# Substitutions in an antibody against an acyl carrier protein

The target was an acyl carrier protein from Bacillota, a type of small protein that shuttles acyl intermediates between enzymes. The binder was an antibody Fv, numbered sequentially along each chain.

Target sequence: MRNKILQILKENVFELLNKDIDENTKLISTGYLESFDVINLITLFEKEFNIDIKLEEIELSSFETVIAMEELIKYYVK

Starting antibody: VH: EVQLVESGGGLVQPGGSLRLSCAASGFTISGRSMHWVRQAPGKGLEWVAAIRLGSLRAYYADSVKGRFTISADTSKNTAYLQMNSLRAEDTAVYYCSRLAILDEEDVWGQGTLVTVSS VL: DIQMTQSPSSLSASVGDRVTITCRASQDNPYIVAWYQQKPGKAPKLLIYSTTKLQSGVPSRFSGSRSGTDFTLTISSLQPEDFATYYCQQHYNYRFTFGQGTKVEIK

Structure prediction before any mutation:
């Protein structure tokens, strides 16, 4: 799951294409991701993981790290 | 005080050009997207363009692609919209905005009027 | 490509009425909506972000909800200052779309 999340980020967020990021890299507080990216990422995660994310329950902090994104996705995979 | 101020609107003939400016004060535009939204007289809101200020990657509505260019100068805390090959249907008030969806960042300018007429 | 169909296009209501405005995406697409209020000659003002979250300083009589592909703005008790045009807005895959607007007139 983490490697797939990292792949999606690097393929779809230009600011991350050549960055050396890992599961603990801060992405929101650093400005690498913003609201604009997060909306698009949710769409990609829904398609990739076959889930239906309740967007009204989402905070930007859920996208701070790859670990946070993994926890978000696991909540919905069930 | 957080503020966006548009300028550069005016009367222009079809086929002409204008450059709009969006000056920010009370916050720094770097690292966050800026948007242009227009509203034709008596009509609804229409999104025009966005620029992601980290990469300077730009996105456009189909109606303006190839004619309009969004840009920014972070040293001047200002975004721009270069409008070329203007048509009558481009007549509108043009707003710059931060467009909030996932957060509370709701910053709009007061708008600048562009009139495209013979 | 994506259209937001907003209804009704206009309505008249009395002070104290419950008003409901609906937005539907034309396609089976994602699913976050902001709601804006615009008064004549003014820039739009955010009311609801993230589909259901109330913007700071917005009265609690405003609420947003979702049922399937339908998104709803509700004004629980209409006030004279709520005379305005209301827009939903979404984005999907780096495209941004506003609904056509709903003009609310107070009797």
């Amino acid at each position: 799951m983490r490697n797939k999340i990292l792949q999606i980020l690097k393929e779809n967020v230009f600011e991350l294409l050549n960055k050396d990021i890992d599961e603990n890299t801060k992405l929101i507080s650093t400005g690498y991701l913003e609201s604009f990216d997060v909306i698009n990422l949710i769409t990609l995660f829904e398609k990739e993981f076959n889930i239906d994310i309740k967007l009204e329950e989402i905070e930007l902090s859920s996208f701070e790290t790859v670990i946070a994104m993994e926890e978000l996705i696991k909540y919905y995979v069930k | 005080e957080v503020q966006l101020v548009e300028s550069g609107g005016g009367l222009v003939q079809p086929g002409g050009s204008l450059r709009l400016s969006c000056a920010a004060s009370g916050f720094t535009i770097s690292g966050r997207s800026m948007h242009w939204v227009r509203q034709a007289p008596g009509k609804g809101l229409e999104w025009v363009a966005a620029i992601r200020l980290g990469s300077l990657r730009a996105y456009y509505a189909d109606s303006v692609k190839g004619r309009f260019t969004i840009s920014a100068d972070t040293s001047k805390n200002t975004a721009y919209l270069q409008m070329n090959s203007l048509r009558a249907e481009d007549t509108a008030v043009y707003y710059c905005s931060r467009l909030a969806i996932l957060d509370e960042e709701d910053v709009w300018g007061q708008g600048t009027l562009v009139t495209v007429s013979s | 490509d994506i259209q937001m169909t907003q209804s009704p296009s206009s309505l008249s209501a009395s002070v104290g009425d419950r008003v409901t405005i609906t937005c539907r995406a034309s396609q089976d697409n994602p699913y976050i909506v902001a709601w804006y209020q615009q008064k004549p000659g003014k820039a739009p003002k955010l009311l609801i972000y993230s589909t259901t979250k109330l913007q700071s300083g917005v009265p609690s009589r405003f609420s947003g909800s979702r049922s399937g592909t339908d998104f709803t703005l509700t004004i629980s008790s209409l006030q004279p200052e709520d005379f305005a045009t209301y827009y939903c807005q979404q984005h999907y895959n780096y495209r941004f779309t506003f609904g056509q607007g709903t003009k609310v007139e107070i009797k």

The site centered on the target helix bearing S35, F36, V38, I39, N40 and T43. Heavy-chain loops reached target F14, E15 and E34 on one flank, and light-chain loops reached target L55, I58 and E59 on the other. All structures and binding changes here were predicted by computer, not measured. Each mutant was built from, and compared with, the best design so far.

## Heavy-chain R32Y + D103E

Heavy-chain R32Y + D103E was computed to be unfavorable. Heavy-chain R32, in CDR-H1, had only grazed target E34, while D103, in CDR-H3, had rested against target L60. The mutant could not be placed reliably on the target, so the cause stayed unclear.

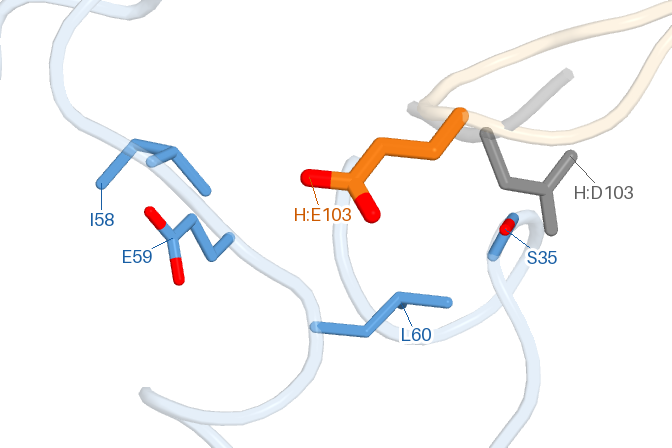
Heavy-chain D103E near target S35, E59 and L60, with the old side chain gray, the new one orange and target residues blue. The close-ups each come from a single predicted structure, whose polar contacts are dashed; the description keeps to bonds found in a majority of the models.

## Heavy-chain R32Y + light-chain N93T

Pairing heavy-chain R32Y with light-chain N93T was also computed to be unfavorable. Light-chain N93, in CDR-L3, had just brushed target N40, and no dependable complex emerged. The tyrosine shared with the previous mutant was a possible cause, but it was never tested alone.

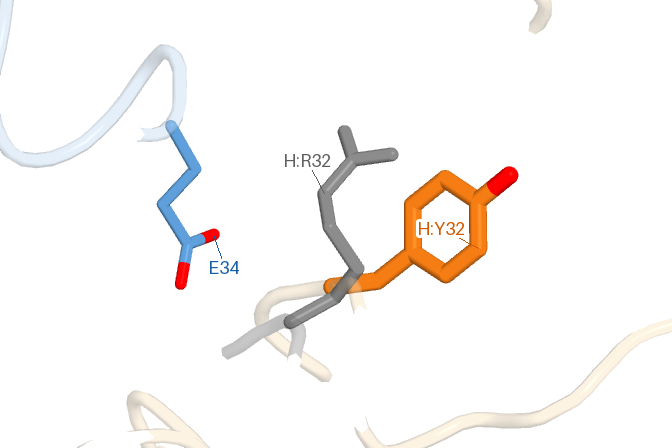
Heavy-chain R32Y beside target E34.

## Heavy-chain R32I + L102E

The computed effect of heavy-chain R32I + L102E was strongly unfavorable. In CDR-H3, L102 had nestled among target S35, V38, I39 and L60. The new arrangement was uncertain, but burying a charge in that largely hydrophobic patch would probably be costly.

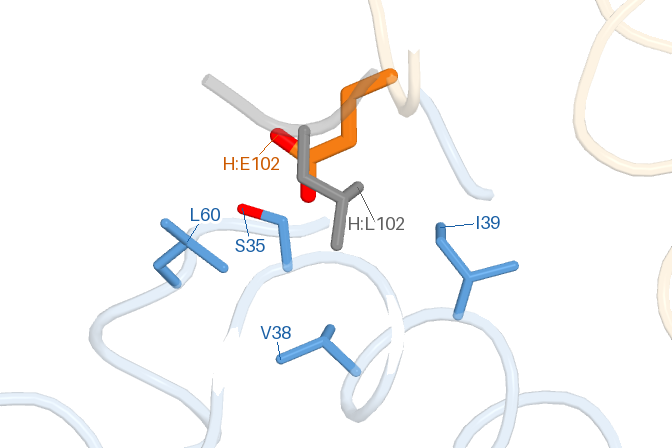
Heavy-chain L102E among target S35, V38, I39 and L60.

## Heavy-chain R52N + light-chain F96L

Heavy-chain R52N + light-chain F96L was computed to be unfavorable. The CDR-H2 arginine had formed salt bridges with target E15 and D37, and the CDR-L3 phenylalanine had lain against target F36. No trustworthy pose resulted. Losing the charge, the aromatic ring or both may have mattered.

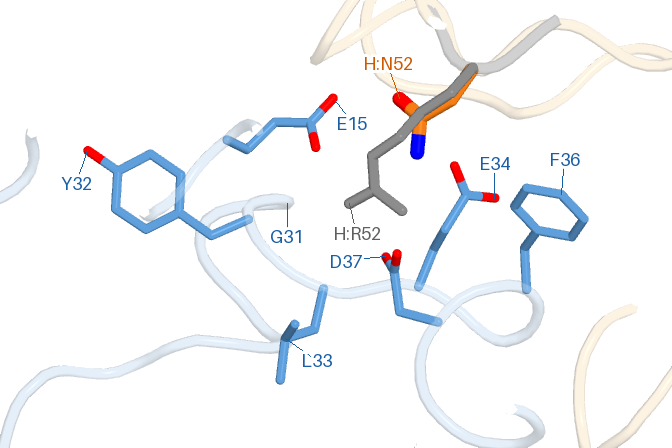
Heavy-chain R52N, overlaid on the earlier pose, near target E15, Y32, E34 and D37.

## Heavy-chain R57E + light-chain P30A

Heavy-chain R57E + light-chain P30A was computed to be about neutral, and the starting design was retained. The CDR-H2 glutamate gave up arginine's contact with target F14, and the CDR-L1 alanine traded proline's packing against target T43 for a faint touch on target L55. Neither original contact appeared essential.

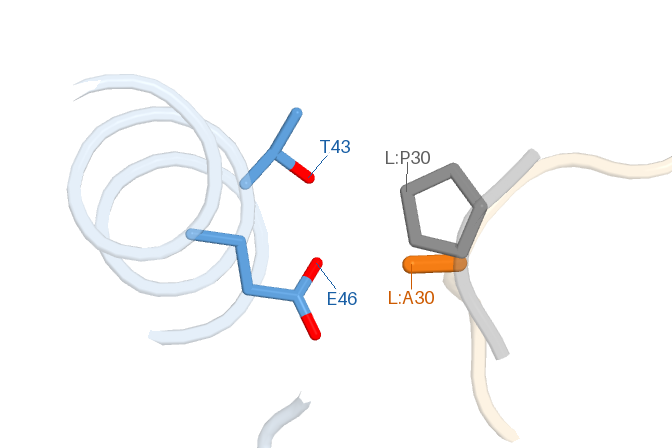
Light-chain P30A near target T43 and E46.

## Heavy-chain G54R + light-chain H91G

Heavy-chain G54R + light-chain H91G was computed to be favorable and became the best design so far. In CDR-H2, glycine had scarcely reached target E15, whereas arginine lay against target Y32 and hydrogen-bonded to it and to the target T30 backbone.

In CDR-L3, removing histidine cost its contact with target I39, but light-chain Y92 took up packing there. Arginine's reach, this rearrangement or both could explain the gain.

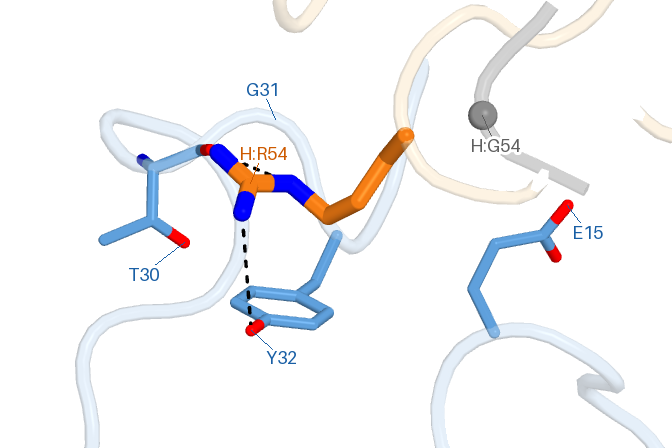
Heavy-chain G54R near target E15, T30, G31 and Y32.

## Heavy-chain S33V + L102I

For heavy-chain S33V + L102I, the computed result was unfavorable. S33, in CDR-H1, had hydrogen-bonded to target E34 through both backbone and side chain, and valine lacks the hydroxyl. Isoleucine's different branching may also have fitted poorly against target V38 and L60. Without a reliable pose, both explanations remained tentative.

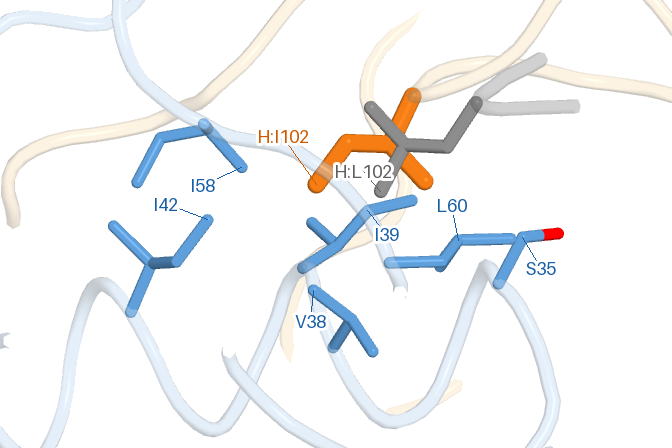
Heavy-chain L102I among target S35, V38, I39 and L60.

## Light-chain K53R + N93G

Light-chain K53R + N93G was computed to be essentially neutral and was not kept. In CDR-L2, arginine preserved lysine's salt bridge to target E59 and hydrogen bond to the target I58 backbone, adding one to the target E56 backbone. Light-chain position 93 bonded to target N40 through its backbone, which glycine also managed.

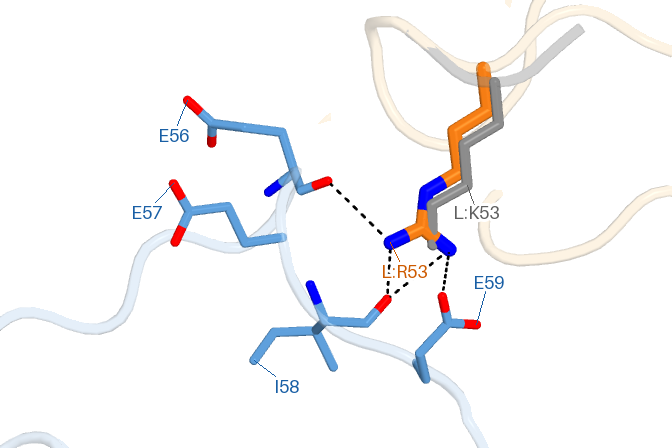
Light-chain K53R beside target E56, I58 and E59.

## Heavy-chain S55L + I101M

Heavy-chain S55L + I101M was computed to be highly unfavorable. The CDR-H2 serine had fitted against target F14 and hydrogen-bonded to target E15, while the CDR-H3 isoleucine had contacted target I39. The mutant's placement was unresolved. Leucine could not supply that hydroxyl, and flexible methionine may have packed less snugly.

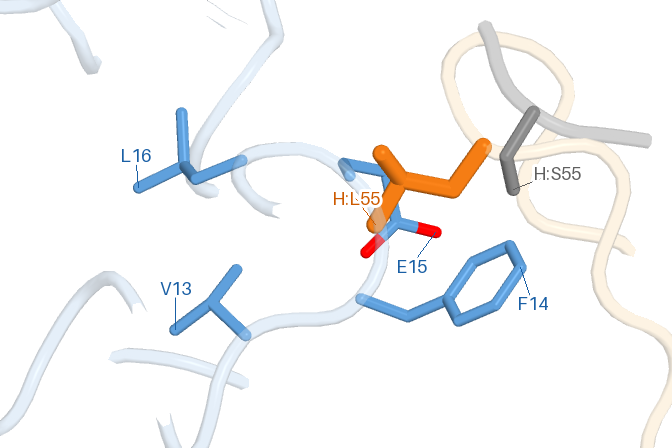
Heavy-chain S55L, overlaid on the earlier pose, near target F14 and E15.

## Light-chain Y31M + Y92N

Light-chain Y31M + Y92N made little computed difference and was set aside. In CDR-L1, methionine skimmed target L55 just as tyrosine had. In CDR-L3, asparagine kept contact with target I39 but not target N40 or T43, suggesting that the ring was dispensable.

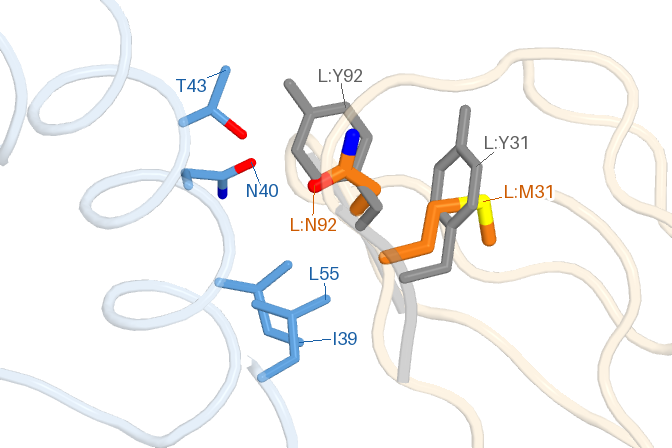
Light-chain Y31M + Y92N with target I39, N40, T43 and L55.

## Light-chain Y31K + T51A

The computed effect of light-chain Y31K + T51A was favorable, and both substitutions were carried forward. Where tyrosine had only skimmed target L55, lysine formed salt bridges with target E46 and D52. The CDR-L2 alanine lightly touched target L55, while threonine had made no lasting contact. Charge pairing seemed the likelier explanation, though neither substitution was isolated.

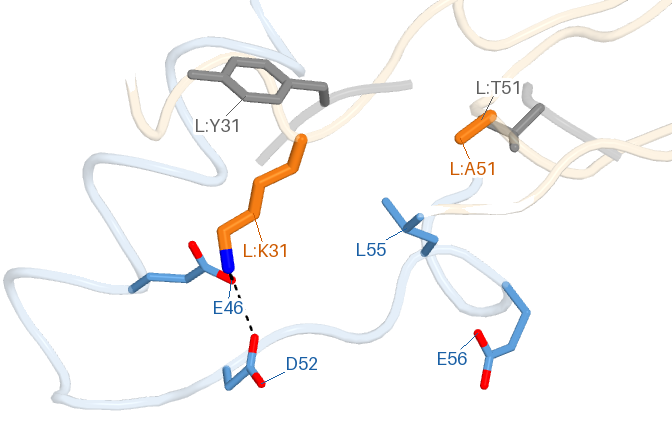
Light-chain Y31K + T51A with target E46, D52, L55 and E56.

## Heavy-chain R32S + R54Y

Heavy-chain R32S + R54Y was computed to be unfavorable. Serine, like arginine, hardly met target E34. Tyrosine contacted target E15, K19 and Y32 and hydrogen-bonded to K19, but arginine's hydrogen bonds to target T30 and Y32 disappeared. Heavy-chain L102 also lost contact with target I39, so the new interactions apparently did not compensate.

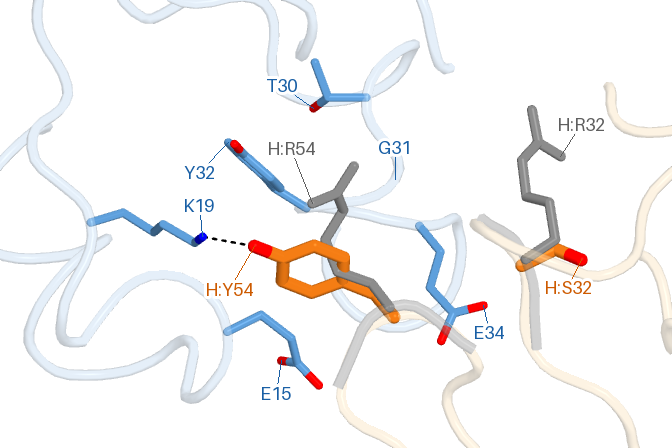
Heavy-chain R32S + R54Y with target E15, K19, T30, Y32 and E34.

## Heavy-chain R52H + S55R

Heavy-chain R52H + S55R was computed to be strongly unfavorable. Histidine, shorter and mostly uncharged, replaced salt bridges to target E15, E34 and D37 with a hydrogen bond to D37. The new arginine lost serine's contacts with target F14 and E15 and merely brushed target N12. Moving the positive charge along CDR-H2 seemingly left this acidic patch poorly matched.

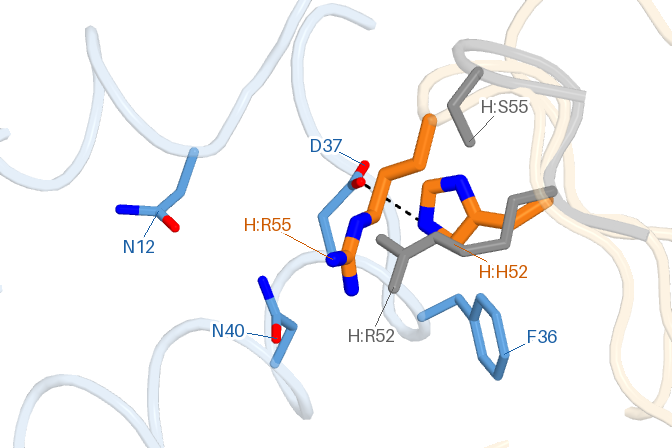
Heavy-chain R52H + S55R near target N12, F36 and D37, with the old binder overlaid on the new pose.

## Light-chain S50E + T52D

Light-chain S50E + T52D gave an unfavorable computed result. Both CDR-L2 positions had made little or no contact. Glutamate now leaned on target I58 and aspartate grazed target L55, but light-chain K53 lost its salt bridge to target E59. Extra negative charge probably suited this acidic flank poorly.

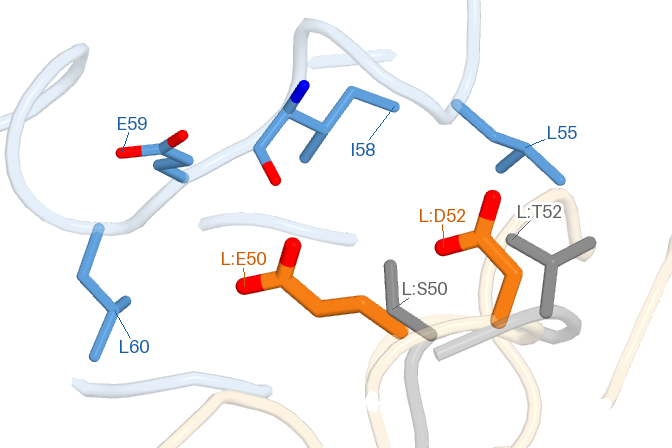
Light-chain S50E + T52D with target L55, I58, E59 and L60.

## Heavy-chain L99F + light-chain N29K

Heavy-chain L99F + light-chain N29K was computed to be favorable and became the best design so far. The longer CDR-L1 lysine settled against target T43, which asparagine had scarcely reached. Neither residue at heavy-chain 99 held contact with the target, yet the neighboring A100 backbone gained a hydrogen bond to target S35, and heavy-chain R54 gained contact with target E15. Phenylalanine may have acted indirectly by reshaping CDR-H3.

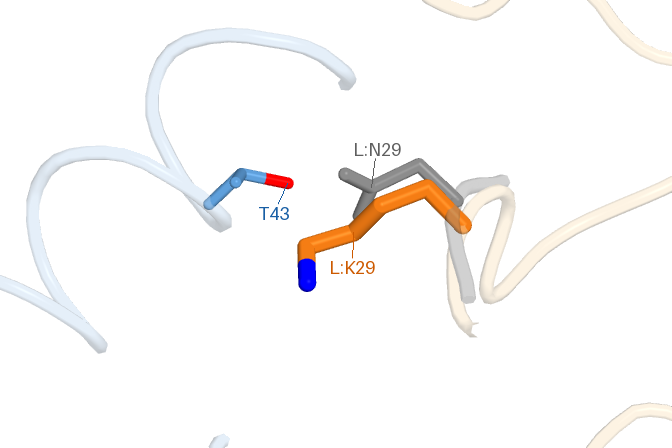
Light-chain N29K beside target T43.

## Light-chain K29H + K31A

Light-chain K29H + K31A was computed to be unfavorable. Histidine lost the contact with target T43, and alanine could not form the salt bridges to target E46 and D52. This supported a preference for long, positive side chains in CDR-L1, without separating their contributions.

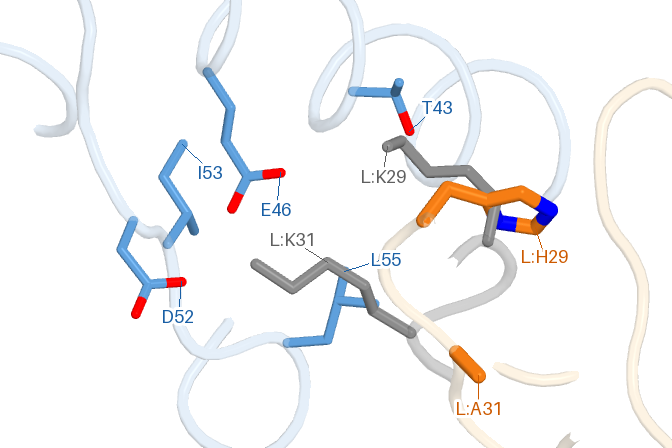
Light-chain K29H + K31A with target T43, E46, D52 and L55.

## Heavy-chain F99Y + L102G

For heavy-chain F99Y + L102G, the computed outcome was highly unfavorable. The phenylalanine had made no stable target contact, whereas the leucine had covered target S35, V38 and I39. No reliable complex was obtained. Glycine plausibly left that patch bare and loosened CDR-H3, although tyrosine may have contributed.

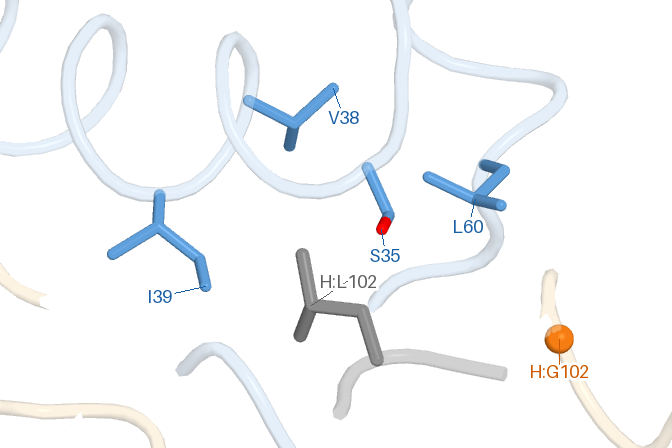
Heavy-chain L102G, overlaid on the earlier pose, among target S35, V38, I39 and L60.

## The resulting antibody

The best design overall carried heavy-chain G54R + L99F and light-chain N29K + Y31K + T51A + H91G. It was computed to be far more favorable than the start, with a confidently predicted interface.

Final sequence: VH: EVQLVESGGGLVQPGGSLRLSCAASGFTISGRSMHWVRQAPGKGLEWVAAIRLRSLRAYYADSVKGRFTISADTSKNTAYLQMNSLRAEDTAVYYCSRFAILDEEDVWGQGTLVTVSS VL: DIQMTQSPSSLSASVGDRVTITCRASQDKPKIVAWYQQKPGKAPKLLIYSATKLQSGVPSRFSGSRSGTDFTLTISSLQPEDFATYYCQQGYNYRFTFGQGTKVEIK

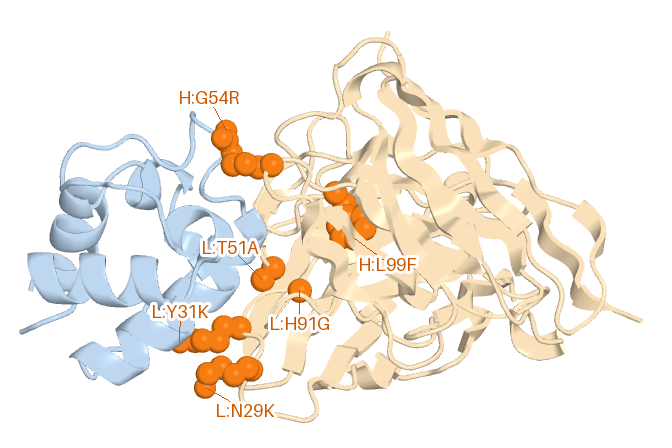
The final complex, with the target pale blue, the antibody pale orange and the substituted side chains as orange spheres.

## What this target wants from a binder

The predictions favored a hydrophobic center: heavy-chain I101 and L102 and light-chain I32 around target I39, with aromatic light-chain Y94 and F96 against target F36.

Around it, they favored well-placed positive charges: heavy-chain R52 facing target E15 and D37, light-chain K31 facing target E46 and D52, and lysine or arginine at light-chain 53 facing target E59. Long side chains at heavy-chain 54 (arginine) and light-chain 29 (lysine) reached the target T30–Y32 loop and T43, respectively. Small hydroxyl residues at heavy-chain 33 and 55 suited target E34 and E15.

The predictions argued against replacing heavy-chain L102 or R52, putting larger residues in place of those serines, or adding acids to CDR-L2. Because substitutions always came in pairs, each preference for a single position remained an inference.